# A nanobody against the UPF0235 protein H0W35_04040

The only tryptophan in this Actinomycetes protein sits on a strand within the site that the nanobody was modelled to occupy. The rest of the site comprises a neighbouring arginine-bearing strand, a glutamate-rich helix and the C-terminal tail.

Target sequence: MEGPSTRLRLRVSPGAPRSEIVGSHGEAWKVRVAAAPESGKANRAVADLLAATFEIPRARITIVNGKTSRDKTVVVEGLTSEVAGERLSVPAGAR

Starting nanobody: EVQLLESGGGLVQPGGSLRLSCAASGRTSSILSMGWFRQAPGKGREFVATIFWRSGTTYYGDSVKGRFTISRDNSKNTAYLQMNSLRAEDTAVYYCAAELLKLTPNEVQPEPIYWGQGTQVTVSS

Co-folded model of the target and the binder:
């Protein structure tokens, strides 16, 4: 693996009107996705949301734990933890 | 863990200016960003402005772009919001917010946002 990678813990709520990062849930990032609760559709929606948020290809995003759980661990390739943190923290009203 | 002390609000005529201040104390070395949200009566909380502490990058809500300027003084751990060309619709309680993160070389975790007490800004003739 070349370049930086960053781990994120997510708490995912499917079935939302739109996909968005909404804040924190304990030590995890709370995420809503506009996808049915089926794990494959929710996982795709999570990856799409993060790719858009980080402005990177979806292929750089891997769910490494929790594929059938609301509590997911994701690895993002090509971003330092500091840069990922800033991107996750941009207020919704500023996008 | 972080305390925010706000000042600078008050009553001003339309077209006037105010400067808000937000001084952080406590574990200030972990601050990622500081900024303001506002809440008018009967409305939800609206994003106003934020400044990322290390980079100096700023973001503004659409309703305030070109009129408000956020800045920081890192030596005083203080953010400032210069509000110019004030309008009646800017009347609100303004809340300073600080976001901290837990960073390691390969992981990032959120922390809850820290909020100030709120400062009333009233724009009225």

All structures and changes in binding described here were computer predictions, with no laboratory measurement behind them. Each design was built on and compared with the baseline, the best design up to that point. Nanobody residues are numbered sequentially, not by an antibody scheme.

## The edges of the interface

The first design put proline in place of Ile113, late in CDR3, and ranked about the same as the starting nanobody. Neither side chain made lasting contact with the target, and the mutation was not kept.

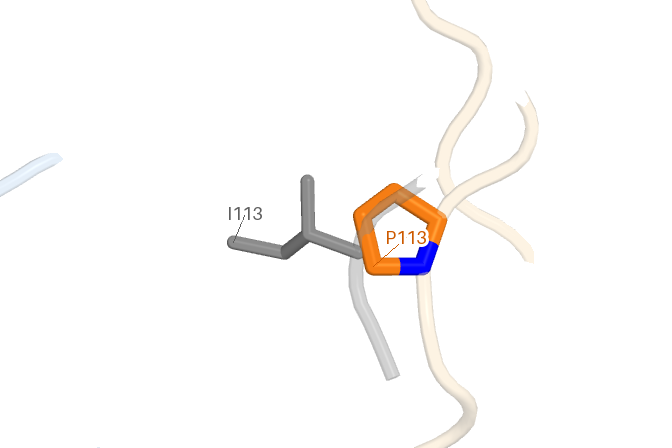
Proline in place of Ile113, with the old side chain gray and the new one orange; target residues, blue in these close-ups, are too distant to appear. Each close-up shows one of several predicted models, with close polar atoms joined by dashes; the text goes by what most predictions agree on, which may be fewer bonds.

Leucine in place of Trp53 and arginine in place of Thr57 in CDR2, together with leucine in place of Glu99 in CDR3, were predicted to boost binding. Glu99 had hydrogen-bonded to target Ser89, whereas leucine packed against it, perhaps avoiding the cost of burying a charge. Arg57 just reached target Glu86, position 53 stayed clear of the target, and binder Val108 gained packing on target Ser81. No single mutation could be credited, and all three entered the baseline.

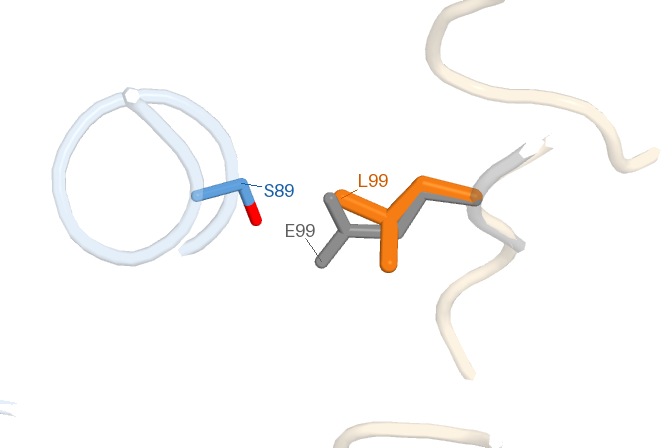
Leucine in place of Glu99, beside target Ser89.

## CDR3 along the target's strands

With histidine in place of Lys102, glutamate in place of Val108 and tryptophan in place of Pro110, all in CDR3, the design ranked far worse. In the baseline, Lys102 formed a salt bridge with target Glu27, and Pro110 lay against target Ser24, Glu27, Ala28 and Trp29. Val108 made backbone hydrogen bonds to target Arg7 and Trp29 while packing on Ser81 and Gly85 of the helix. The variant had no reliable pose, though charge or bulk in these close-fitting positions was a plausible cause.

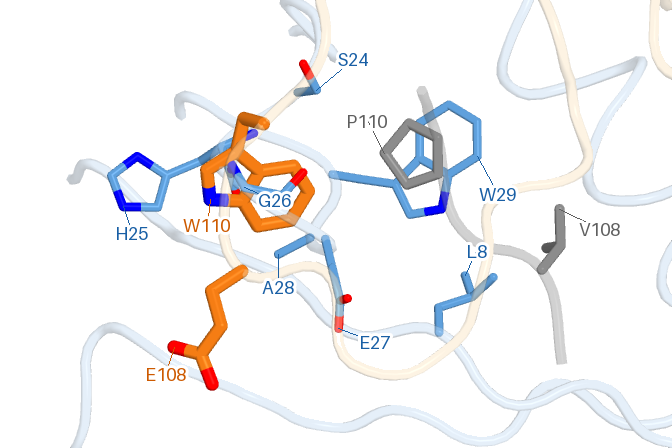
Tryptophan in place of Pro110 and glutamate in place of Val108, laid onto the baseline pose near target Leu8, Ser24, Glu27 and Trp29.

Proline in place of Arg57, with isoleucine in place of both Thr104 and Val108, had a strongly negative predicted effect. Ile108 kept the backbone bonds and reached target Leu8, Ala84 and Leu88. However, position 104 lost its backbone hydrogen bond to target Ser81, binder Leu103 left target Glu82, and Pro57 made no steady contact. The extra packing evidently did not compensate, and may itself have pushed the loop off the helix.

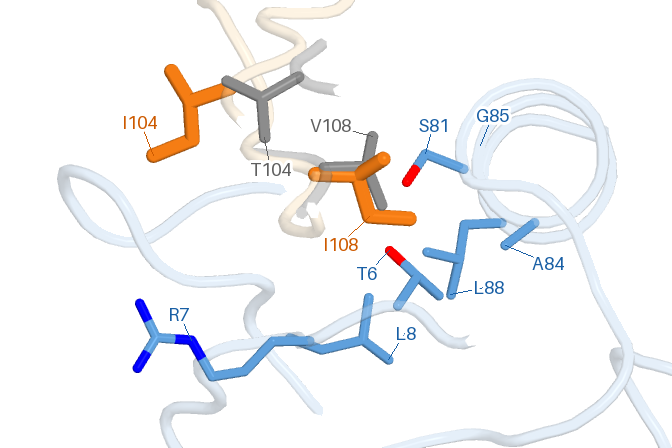
Isoleucine in place of Val108 and Thr104, with target Arg7, Leu8, Ser81, Ala84 and Leu88.

The next design combined arginine in place of Leu32 in CDR1, aspartate in place of Val108 and tyrosine in place of Pro110, and was predicted to diminish binding greatly. Leu32 had only grazed the target helix, whereas the other two residues had been closely packed. No dependable pose emerged, so the repeated pairing of an acid at 108 with an aromatic ring at 110 was only a suspect.

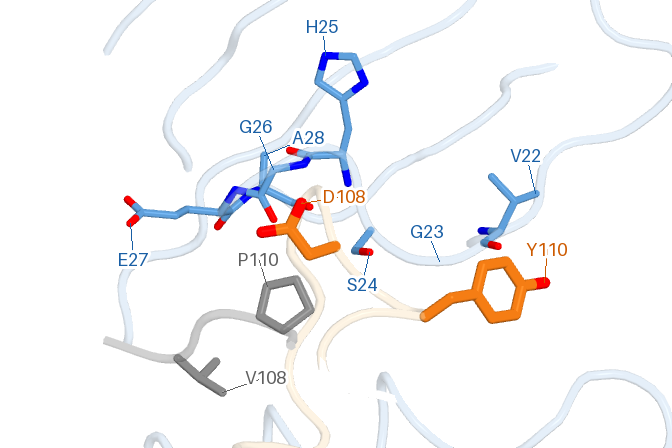
Aspartate in place of Val108 and tyrosine in place of Pro110, superposed on the baseline pose near target Ser24, Glu27 and Ala28.

Glycine in place of Arg57, glutamate in place of Lys102 and serine in place of Glu107 together ranked far worse. The salt bridges from Lys102 to target Glu27 and from Glu107 to target Arg9 disappeared, although Ser107 still packed on target Arg7. Position 57 lost its light touch on the helix, and Val108 its packing on target Ser81. Lost charge complementarity seemed the likeliest explanation.

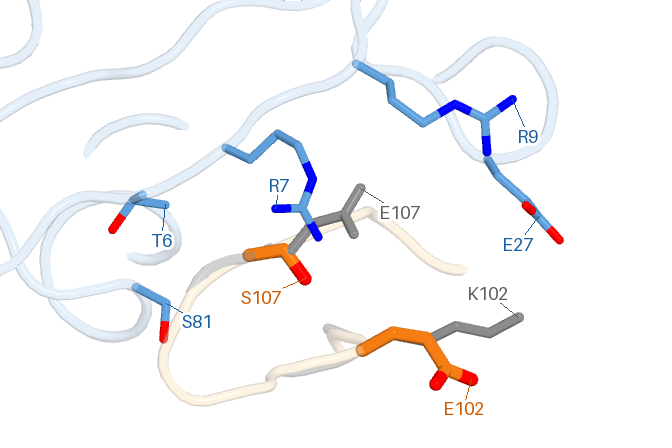
Serine in place of Glu107 and glutamate in place of Lys102, with target Arg7, Arg9 and Glu27.

The predicted effect of isoleucine in place of Leu99, asparagine in place of Glu107 and tyrosine in place of Val108 was also strongly negative. The pose shifted, with Tyr108 lying against target Trp29, Glu82 and Gly85 without valine's backbone bonds. Asn107 lacked the salt bridge to target Arg9, and Ile99 only brushed target Ser89. Binder Leu101 and Thr50 lost their packing too, suggesting that the ring could be accommodated only by moving the nanobody.

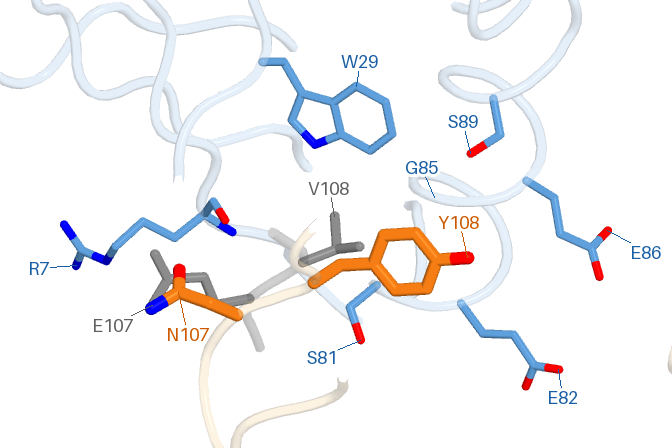
Tyrosine in place of Val108 and asparagine in place of Glu107, with target Arg7, Trp29, Glu82 and Gly85.

## CDR2 on the helix and CDR3 beside the tryptophan

A design with methionine in place of Phe52, lysine in place of Arg54 and tyrosine in place of Leu99 ranked worse. Phe52 had covered target Glu86, Ser89 and Val90, and methionine gave up Ser89. Lys54 preserved the salt bridge to target Glu82, while Tyr99 extended to target Pro91. Other binder residues gained contacts near the tail, but Leu103 lost target Ser81, so the contacts gave no clear explanation.

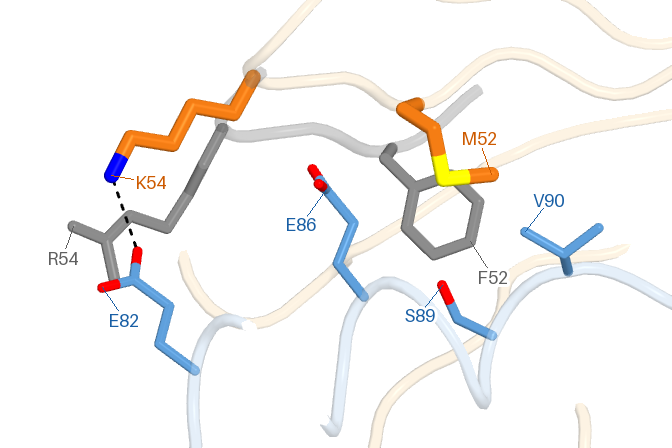
Methionine in place of Phe52 and lysine in place of Arg54, against target Glu82, Glu86, Ser89 and Val90.

Tyrosine in place of Phe52, threonine in place of Val108 and phenylalanine in place of Gln109 were predicted to diminish binding sharply. Tyr52 added hydrogen bonds to the backbone of target Ser89 and Val90, and Phe109 packed on target Glu27, which glutamine had only skimmed. Thr108, although shaped like valine, lost the backbone pairing with target Arg7, perhaps because its hydroxyl suited the site poorly. Binder Glu107 gained a salt bridge to that arginine, but Arg57 came close to the like-charged target Arg87.

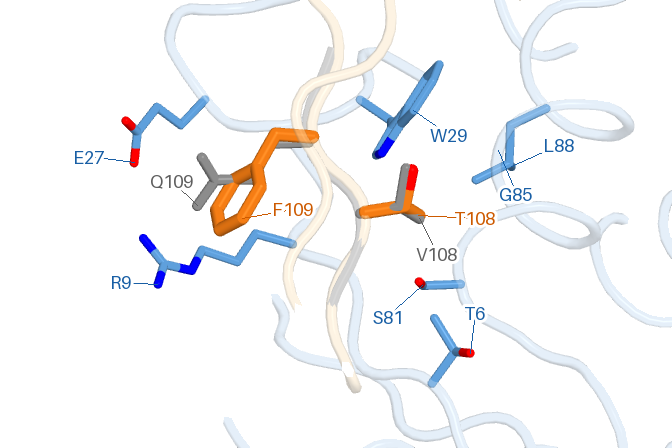
Threonine in place of Val108 and phenylalanine in place of Gln109, with target Glu27, Trp29, Ser81 and Gly85.

Another design carried tyrosine in place of Phe52, leucine in place of Tyr59 and isoleucine in place of Val108, and ranked far worse. Leu59 retained tyrosine's contacts with target Val90 and Ala94, while Tyr52 hydrogen-bonded to the backbone of target Ser89 but left Val90. Ile108 again kept its backbone bonds and reached target Leu88, and Arg57 again approached target Arg87. With so much preserved, the contacts did not account for the size of the drop.

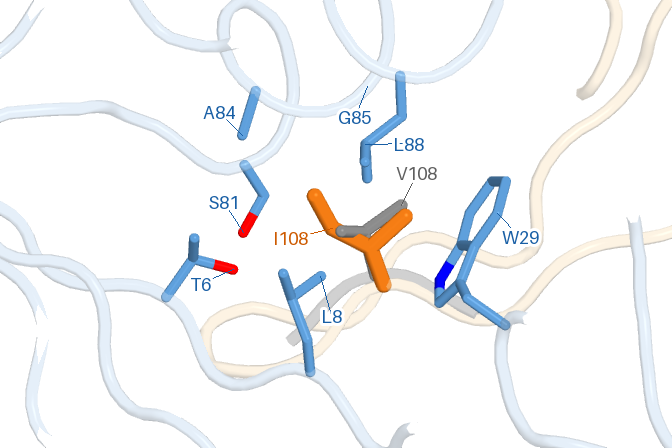
Isoleucine in place of Val108, among target Thr6, Trp29, Ser81, Ala84 and Leu88.

Histidine in place of Val108, on its own, had a strongly negative predicted effect. Valine's snug fit between strands and helix gave way to a complex that could not be modelled with confidence. This isolated position 108 as sensitive, probably because a larger, polar ring could not fit while the backbone stayed paired with target Arg7.

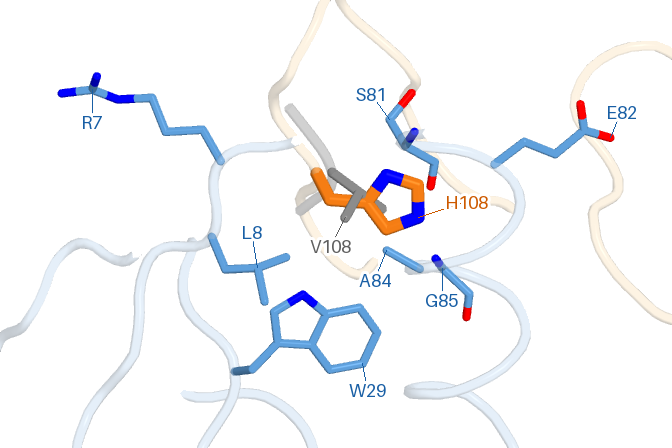
Histidine in place of Val108, near target Arg7, Trp29, Ser81 and Gly85.

With leucine in place of Phe52, asparagine in place of Arg54 and phenylalanine in place of Val108, binding was predicted to diminish greatly. No convincing pose was found. Asparagine could not supply the salt bridge to target Glu82 and leucine offered the helix less surface, but the histidine result suggested that a ring at 108 might alone have sufficed.

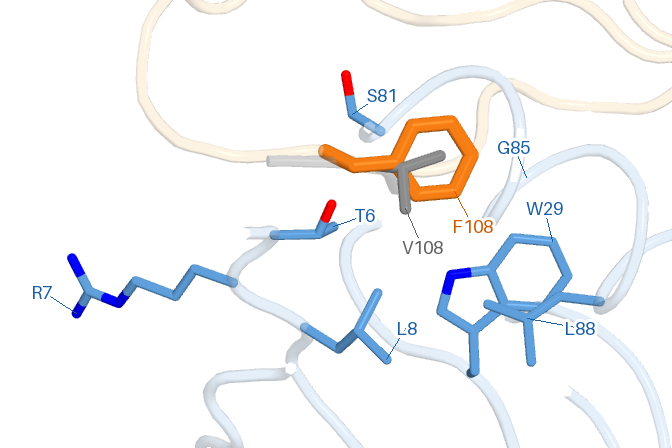
Phenylalanine in place of Val108, near target Arg7, Leu8, Trp29 and Leu88.

Leucine in place of Asn106 in CDR3 left the ranking essentially unchanged. Both residues paired with target Arg7 backbone to backbone, which probably made the side chain unimportant. The baseline kept asparagine.

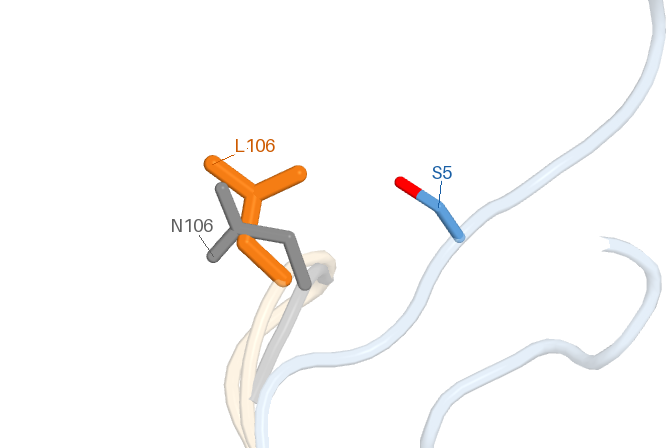
Leucine in place of Asn106, beside target Ser5.

## Around the first turns of the helix

Leucine in place of Ile31 in CDR1, serine in place of Thr104 and proline in place of Ile113 ranked better, and all three were carried forward. Positions 31 and 113 had no steady target contact before or after, and Ser104 kept the backbone hydrogen bond to target Ser81. Binder Leu99 even lost its packing on target Ser89. The contacts did not explain the gain, which may have come from the conformation of the loops.

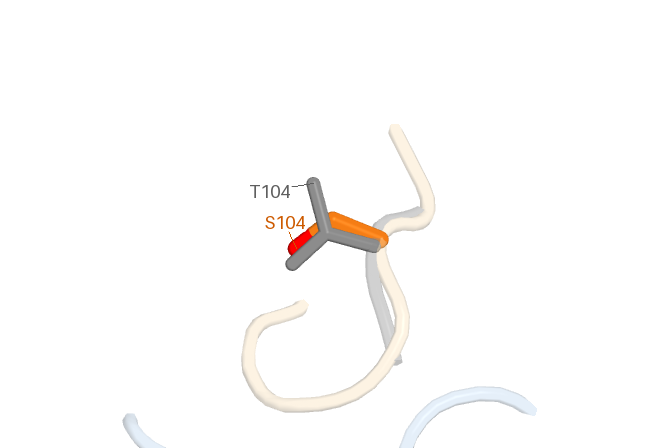
Serine in place of Thr104, with no target residue near enough to be drawn.

On this new baseline, tyrosine in place of Ser55 in CDR2 had no appreciable predicted effect and was not retained. Serine had hydrogen-bonded to target Glu86, while tyrosine made no persistent contact, so that bond appeared dispensable.

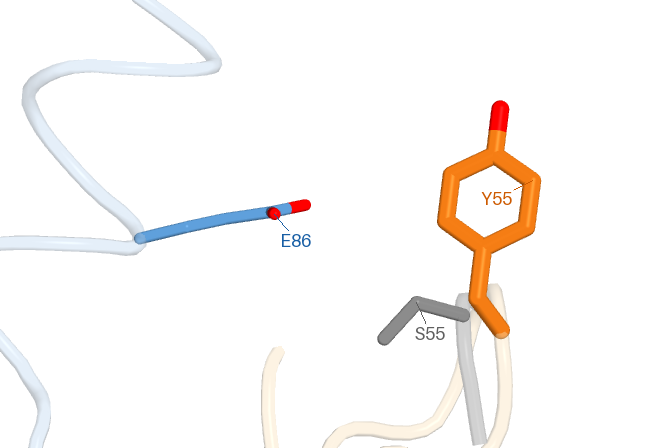
Tyrosine in place of Ser55, near target Glu86.

Restoring threonine in place of Ser104 ranked about the same, and serine stayed. The backbone bond to target Ser81 persisted, while binder Gln109 packed on target Glu27 and Arg57 drew near target Arg87. Serine was therefore unlikely to have driven the earlier gain. Since Pro113 alone had also been neutral, suspicion fell on Leu31 or a combined effect, though Leu31 was never tested singly.

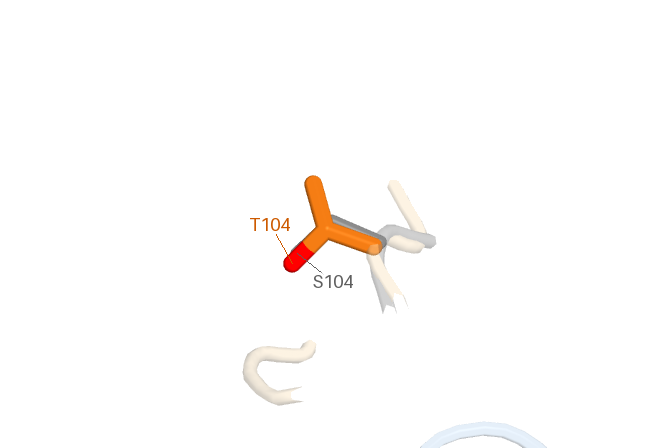
Threonine in place of Ser104, with no target residue within drawing distance.

Phenylalanine in place of Leu32 was predicted to boost binding and joined the baseline. Leucine had only skimmed target Gly85 and Ser89, whereas the ring packed on Glu82, Gly85 and Glu86, and binder Arg54 added packing on target Glu82. Glycine leaves a bare patch on a helix, and the flat ring probably filled it better. The gain belonged to this mutation alone.

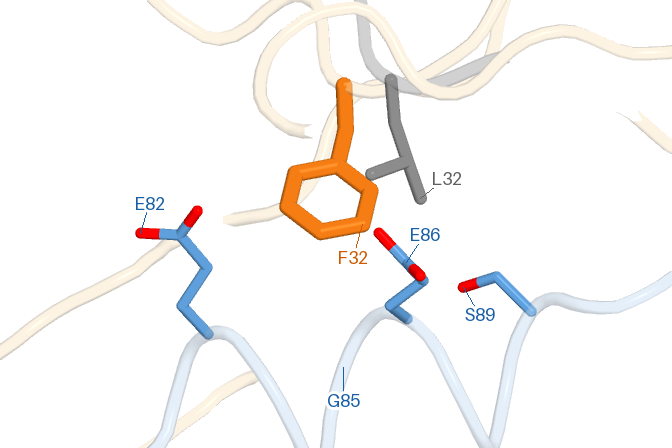
Phenylalanine in place of Leu32, with target Glu82, Gly85, Glu86 and Ser89.

## The interface as a whole

The best design overall carried Leu31, Phe32, Leu53, Arg57, Leu99, Ser104 and Pro113. It ranked far better than the starting nanobody, with a confidently predicted interface.

Final nanobody: EVQLLESGGGLVQPGGSLRLSCAASGRTSSLFSMGWFRQAPGKGREFVATIFLRSGRTYYGDSVKGRFTISRDNSKNTAYLQMNSLRAEDTAVYYCAALLLKLSPNEVQPEPPYWGQGTQVTVSS

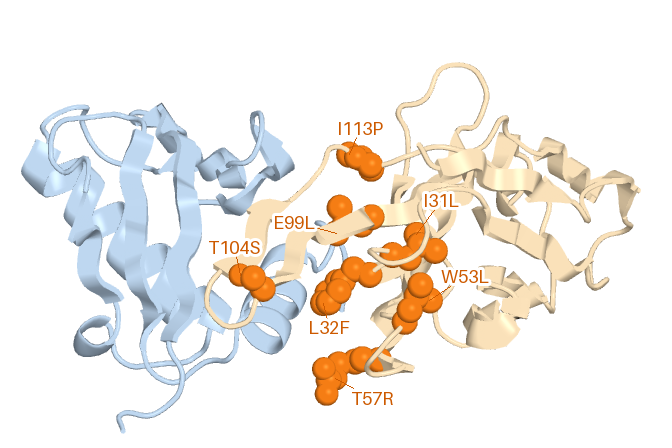
The final complex, with the target pale blue, the nanobody pale orange and the side chains that differ from the start as orange spheres.

The predictions favored a CDR3 whose backbone paired with target Arg7 at positions 106 and 108, with small, nonpolar Val108 and compact Pro110 beside target Trp29. Every design that replaced Val108 ranked far worse, although only histidine was tested alone. Leu101 and Leu103 supplied further packing, and serine or threonine served equally at 104.

On the target helix, the predictions favored an aromatic ring at binder position 32, over Gly85, with Phe52 and Leu99 near Ser89. Binder Phe47, Thr50 and Tyr59 covered the target's tail. Complementary charges completed the interface, with Arg54 facing target Glu82, Arg57 facing target Glu86 and Glu107 facing target Arg9.

The changes to avoid, on these predictions, were bulk or polarity at 108 and, less certainly because they came in combinations, large rings at 110, replacement of Phe52, and loss of the charges at 102 and 107.